The target was a viral Holliday junction resolvase.

Target sequence: MIKASISISVRGVPPASKGSYRAVWGCGRSGGRVTRLIPMDAKERPWRQLIASTIRYRGTKPLIGRDCRVMMDEVYYLRRPSSVSYEQRQEPTVKPDIDKLQRALHDALTDSRLIADDSIITTVKATKMYVDSMDDTGVEAVITWESNK

Starting nanobody, numbered sequentially along the chain: QVQLQESGGGLVQAGGSLTLSCAVSGLAVGRYDLGWFRQAPGKEREFVAAIVGRYGFPYYTDSVKGRFTISRDNAKNTVFLQMNSLKPEDTAVYYCAAVRAVGIIDIDKAEEYDYWGQGTQVTVSS

Predicted structure:
């Protein structure tokens, strides 16, 4: 039985998940980006694509196959709003919901063929936290897997 | 210039404890994956533990899990390996290693790590 681990570190802006709003499909034109298209697809798709491209796995079969179980440790770095001091809110107890952040990451793992399917993830510890600079936003994760044999 | 310097090795009785230190200059440990590897005579270098990413996720090989604790002090730019309940099979030269925490890294593969210390000998007598 083989146990292995990889780390993933992607800089960028994890999108706010908008499961509670209506997604209006359309191409925004002038000005105010990210307005009418508050759809999770519009923001999530670029972020999800960035994560998947960072992985850059190109095998014909998933690296981590269906006969494995996967454990995940994840941290999401979100920008502290300039209007919110540490004393006002130490941790991001606001949107985006952590499960929406996880869906983007986990979908990117399957998109990239790093894992065969999300169903083999049996354990997840996830944290979201503030950072003070847009340069430091992103996601870090450690993926550990073992074969079931 | 990046330098990693291990210290804290020595001779200890089985069941004893040691703390290894890896003092780092030339890089900020908080932006790197830092690992401990060990090599017994005649054997391949093997992964022991790592502290991963800016968050500092600790990861251990199975044979040391529960006995060893990796930690990091960003202010001192130092990584530690607390080794408890030492066994004769823990006898090896222990190396500190570092790689920048960007992209995708095979945590337990020595070839992933760019910077290496000189090693410190740990000998556990029965």
């Amino acid at each position: 039985m083989i146990k292995a681990s990889i780390s993933i570190s992607v800089r960028g802006v994890p999108p706010a998940s908008k499961g509670s709003y209506r997604a209006v499909w359309g191409c925004g034109r002038s000005g105010g980006r990210v307005t009418r298209l508050i759809p999770m697809d519009a923001k999530e798709r670029p972020w999800r694509q960035l994560i998947a491209s960072t992985i850059r796995y190109r095998g014909t079969k998933p690296l981590i196959g269906r006969d494995c179980r996967v454990m995940m440790d994840e941290v999401y770095y979100l920008r502290r709003p300039s209007s919110v001091s540490y004393e006002q809110r130490q941790e991001p107890t606001v949107k985006p919901d952590i499960d929406k952040l996880q869906r983007a990451l986990h979908d990117a793992l399957t998109d990239s063929r790093l894992i065969a399917d999300d169903s083999i993830i049996t354990t997840v510890k996830a944290t979201k936290m503030y950072v003070d600079s847009m340069d430091d936003t992103g996601v870090e994760a450690v993926i550990t897997w073992e074969s079931n044999k | 210039q990046v330098q990693l310097q291990e210290s804290g090795g020595g001779l200890v009785q089985a069941g004893g404890s040691l703390t290894l230190s890896c003092a780092v200059s030339g890089l900020a440990v908080g932006r790197y994956d830092l690992g401990w590897f060990r090599q017994a005579p005649g054997k391949e270098r093997e992964f022991v533990a790592a502290i991963v990413g800016r968050y500092g996720f600790p990861y251990y090989t199975d044979s040391v899990k529960g006995r060893f604790t990796i930690s990091r002090d960003n202010a001192k730019n130092t990584v530690f390996l607390q080794m408890n309940s030492l066994k004769p099979e823990d006898t090896a030269v222990y190396y500190c290693a570092a790689v920048r925490a960007v992209g995708i890294i095979d945590i337990d593969k020595a070839e992933e790590y760019d910077y290496w210390g000189q090693g410190t000998q740990v000998t556990v007598s029965s």

All structures and effects on binding described here are a model's predictions, not measurements.

The first step was I107->T in CDR3, where the isoleucine paired its backbone with target S5 and packed against target S5, I6, S7 and V142. The variant ranked lower than the starting design. Threonine hydrogen-bonded to S5 and touched S7 but lost the other contacts, suggesting that this site favors a larger nonpolar side chain.

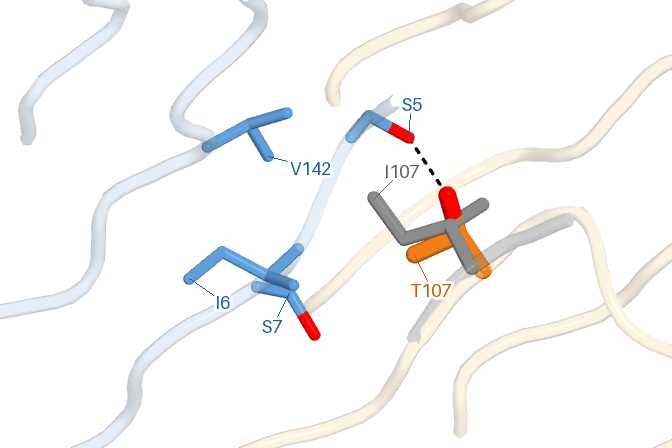
I107->T with target S5, I6, S7 and V142, showing the old side chain in gray, the new one in orange and target residues in blue. These views use one predicted model apiece and draw its polar contacts as dashes; the text goes by what most predictions agree on, which may be fewer bonds.

R54->F replaced a CDR2 arginine that formed salt bridges with target D136 and E140, hydrogen-bonded to the D136 backbone and lay against target Y77 and the like-charged R11. The substitution was expected to hurt binding. Phenylalanine packed on target Y77 and V131 and kept a backbone hydrogen bond to E140, while binder Y59 gained a bond to target S5. These contacts apparently could not compensate for the lost salt bridges.

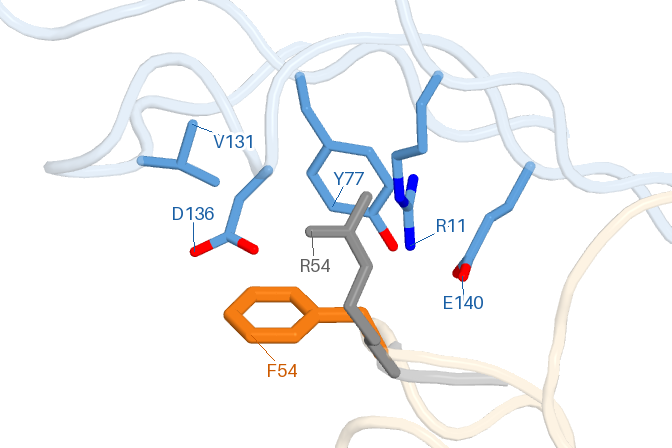
R54->F with target R11, Y77, V131, D136 and E140.

R54->V put a short, branched side chain in place of the same salt-bridging arginine. It ranked far lower, and the complex could not be modelled reliably. Valine offers neither arginine's charge nor phenylalanine's broad packing surface, which may explain the larger penalty.

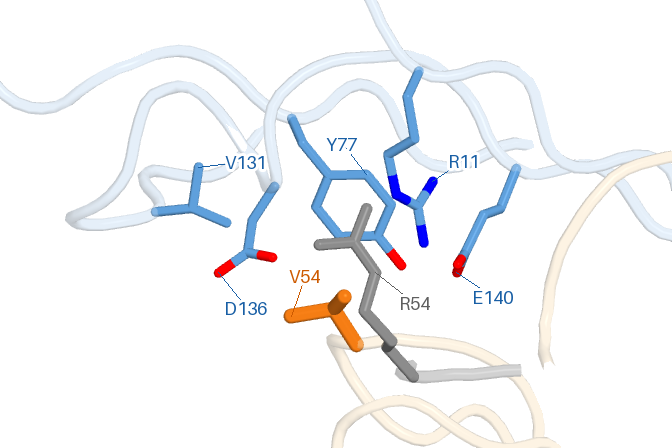
R54->V with target R11, Y77, V131, D136 and E140.

R54->K/F57->K/I104->P altered that arginine and two nonpolar residues. F57 in CDR2 had rested on target D73, E74, V75, E140 and V142, and I104 in CDR3 on target I6 and L114. The combination was predicted to impair binding severely and gave no dependable binding geometry. Lost nonpolar packing or a proline-constrained CDR3 could be responsible, but no substitution could be singled out.

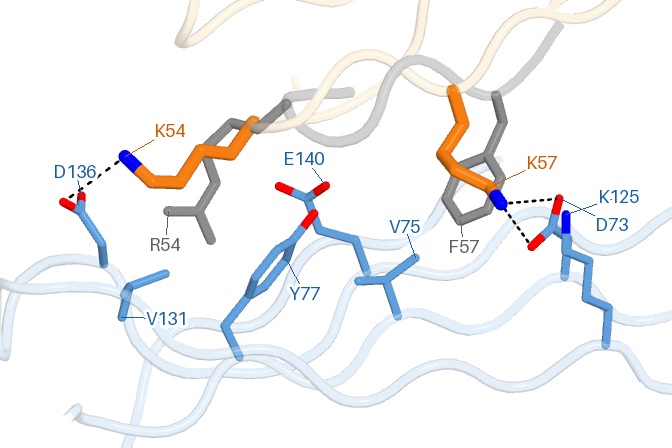
R54->K/F57->K with target D73, V75, Y77, K125, V131, D136 and E140.

F57->W enlarged the CDR2 ring lying across target D73 to V75, E140 and V142. This was predicted to improve binding, and the variant became the incumbent. Tryptophan retained those contacts and added target A141, probably because its broader ring covered more of the two strands beneath it.

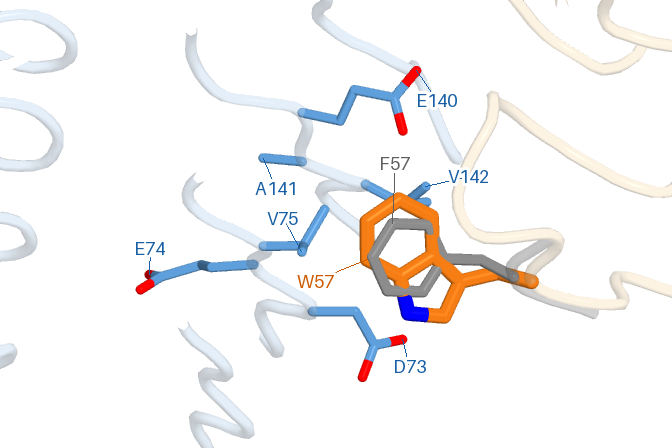
F57->W with target D73, E74, V75, E140, A141 and V142.

W57->F/I105->F/E112->D restored the smaller ring and changed two CDR3 residues: I105, whose backbone paired with target S7, and E112, which had no persistent target contact. The design ranked far below the incumbent. F57 touched only target D73, V75 and V142, and binder D33 lost its hydrogen bond to target S7. F105 kept the backbone pairing, and D112 stayed off the target. The bulk of F105 may have disturbed its neighbors, although its effect was not isolated.

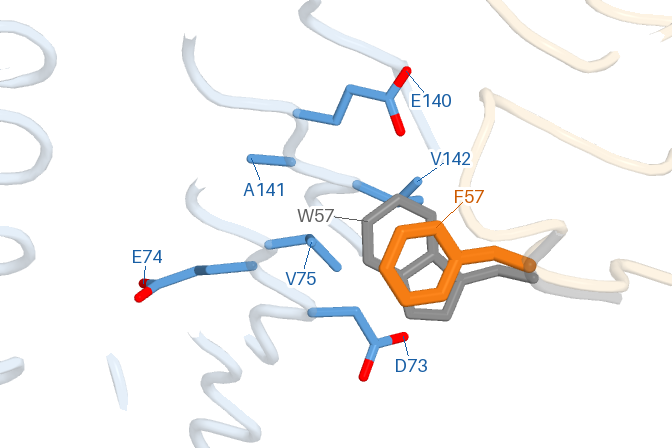
W57->F with target D73, E74, V75, E140, A141 and V142.

In CDR1, R31->Y removed a salt bridge with target D136 along with a positive charge near target R11. The ranking was essentially unchanged, and the incumbent stayed. Tyrosine hydrogen-bonded to D136, while binder I107 lost contact with target V142. Relief of repulsion may have offset the missing salt bridge.

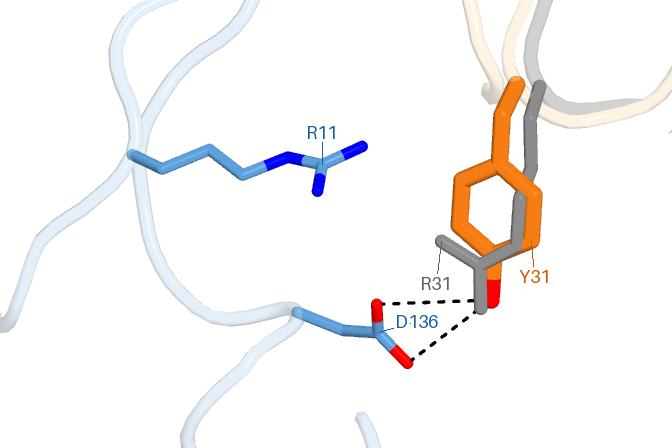
R31->Y with target R11 and D136.

The next step was D33->N/I104->L/D108->Q. D33 in CDR1 had hydrogen-bonded to target S7; in CDR3, I104 had packed on target I6 and L114, and D108 had made no lasting contact. Together the substitutions were expected to help binding, and all three were carried forward in the new incumbent. N33 preserved the bond to S7, L104 additionally reached the helical target residue I55, and Q108 grazed target K3, A4 and S5. Broader nonpolar packing or the removal of two negative charges could explain the gain, but their contributions were not separated.

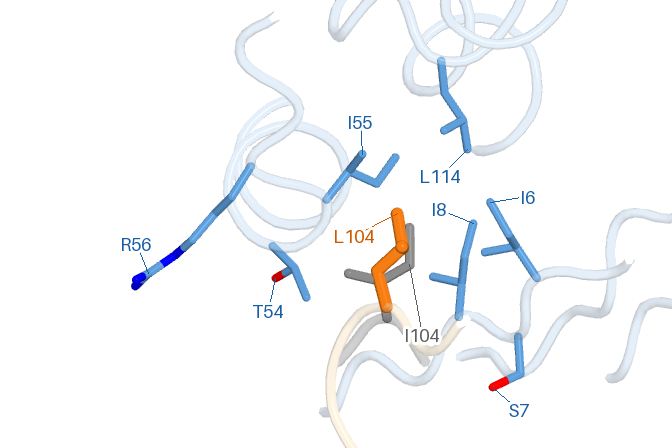
I104->L with target I6, S7, I8, T54, I55, R56 and L114.

R31->Y was tried on this new background, where the arginine still bridged to target D136 beside target R11. Predicted binding again stayed about level, and arginine was retained. This time tyrosine only brushed R11 and D136, suggesting that the salt bridge contributed little on balance.

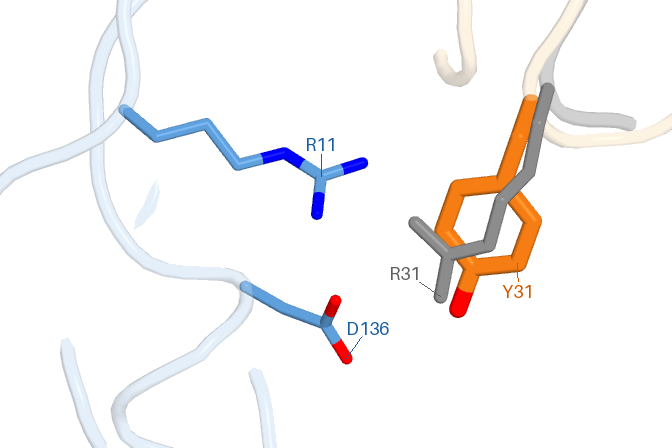
R31->Y with target R11 and D136.

Q108->N shortened the CDR3 amide that lightly touched target K3, A4 and S5. The variant ranked about equal to the incumbent and was not adopted. Asparagine formed a hydrogen bond to the S5 backbone, which perhaps added little at an edge where water could do the same.

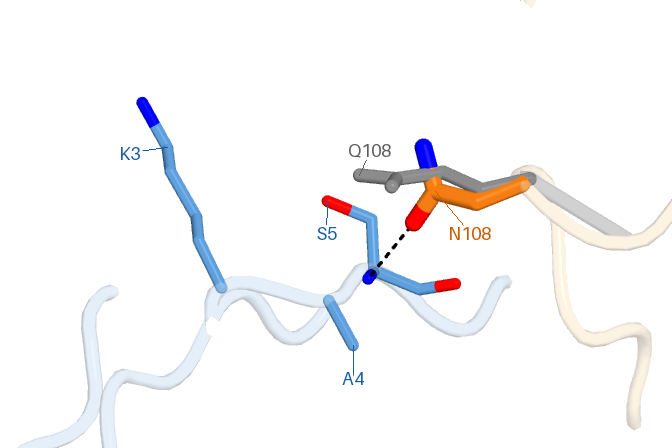
Q108->N with target K3, A4 and S5.

W57->F/V102->A/D106->S reduced the CDR2 ring spanning the target strands, plus two CDR3 residues with marginal contacts: V102 at target S9 and D106 at target S5 and I6. No appreciable change in binding was predicted, so the incumbent stood. F57 lost target E74, E140 and A141, A102 and S106 remained marginal, and binder A101 lost its backbone bond to S9. The contacts did not explain the tie, but phenylalanine was evidently tolerated here, making it an unlikely sole cause of the large drop with W57->F/I105->F/E112->D.

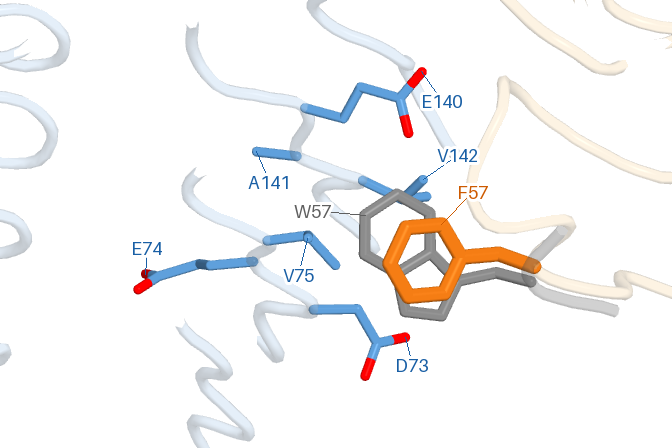
W57->F with target D73, E74, V75, E140, A141 and V142.

D114->T changed a CDR3 residue that had no stable contact with the target. It was expected neither to help nor to hurt, and was not kept. Threonine likewise stayed clear of the interface, consistent with the neutral result.

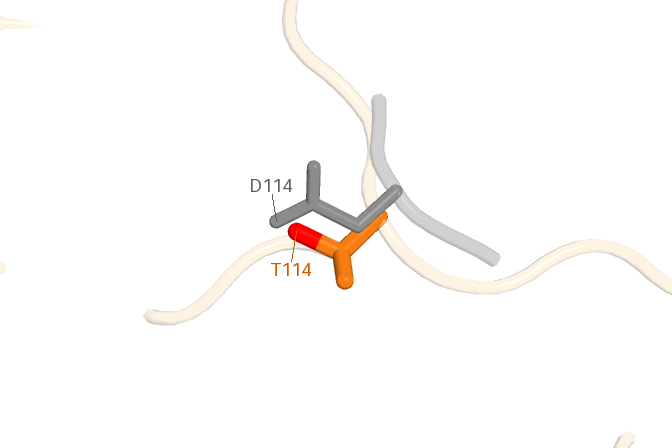
D114->T, with no target residue near enough to be drawn.

A101->L enlarged a CDR3 residue whose backbone hydrogen-bonded to target S9. The design ranked lower. Leucine packed against target S9 and E140, but that backbone bond disappeared, as did the one from binder Y55 to E140. The added bulk probably pushed these groups apart.

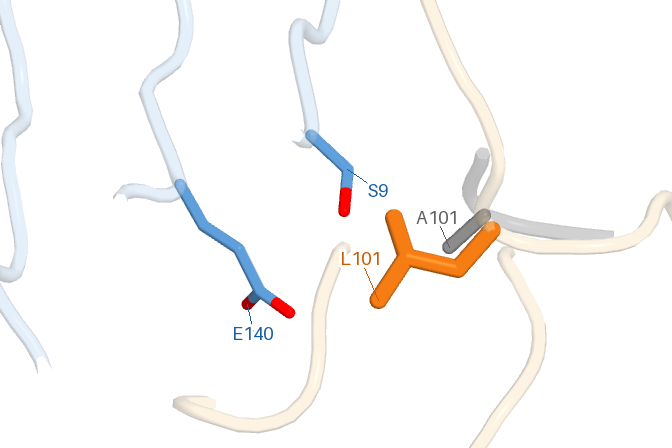
A101->L with target S9 and E140.

G103->P replaced the CDR3 glycine that paired backbone to backbone with target S9. An impairment of binding was predicted. Proline kept the pairing and touched target T54, and binder R54 and R100 were no longer close to target R11, but binder A101 lost its bond to S9. The rigid ring may have distorted a loop shape that glycine accommodated.

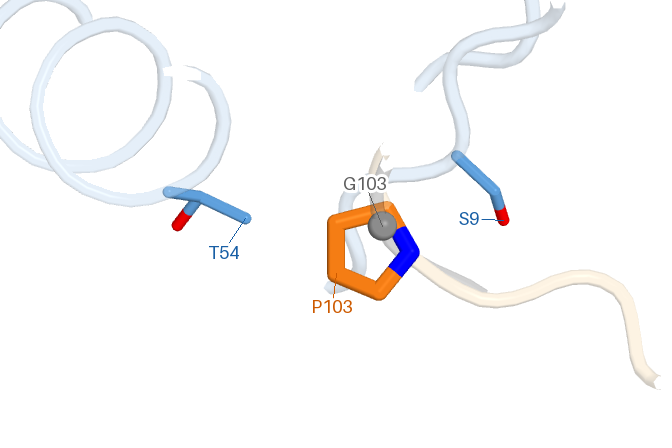
G103->P with target S9 and T54.

R31->Y/L34->M/I105->T combined changes to the arginine bridging to target D136, a CDR1 leucine without regular target contact, and the CDR3 residue paired with target S7. The variant ranked alongside the incumbent and did not replace it. Y31 skimmed target R11 and D136, M34 stayed off the target, and T105 preserved the pairing. Position 105 therefore seemed to bind through its main chain, tolerating another branched residue.

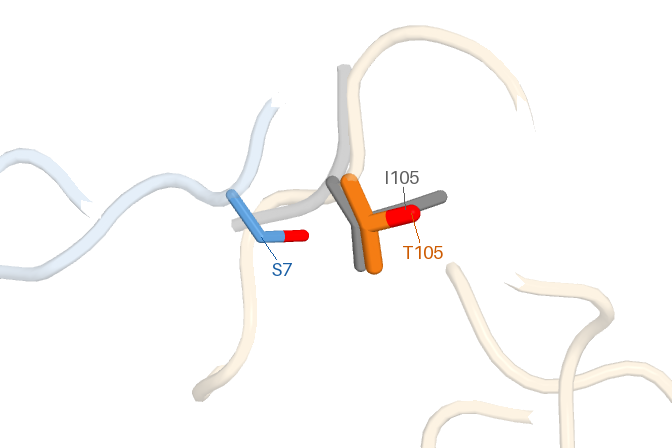
I105->T with target S7.

The best design overall carried D33->N/F57->W/I104->L/D108->Q. It ranked far higher than the starting nanobody, and its interface was predicted with confidence.

Final sequence: QVQLQESGGGLVQAGGSLTLSCAVSGLAVGRYNLGWFRQAPGKEREFVAAIVGRYGWPYYTDSVKGRFTISRDNAKNTVFLQMNSLKPEDTAVYYCAAVRAVGLIDIQKAEEYDYWGQGTQVTVSS

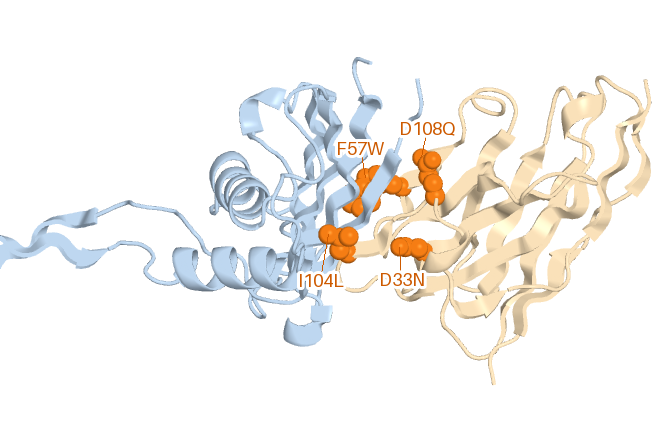
The final complex, with the target in pale blue, the binder in pale orange and side chains that differ from the start as orange spheres.

Overall, the predictions favored a CDR3 that ran along the target's S5 to S9 strand, making backbone hydrogen bonds from binder positions 101, 103, 105 and 107. This segment did best with small residues at 101 and 103, leucine at 104 against target I6, I55 and L114, and isoleucine at 107 reaching target V142. CDR2 favored arginine at 54 beside target D136 and E140, and an aromatic ring at 57, preferably tryptophan, over target V75 and V142. Binder Y55, Y59 and D62 also made contacts but were never varied, whereas positions 31, 108 and 114 tolerated the alternatives tried. The predictions argued against an uncharged residue at 54, added bulk at 101, proline at 103 and a smaller polar residue at 107, with a less certain caution against a large ring at 105.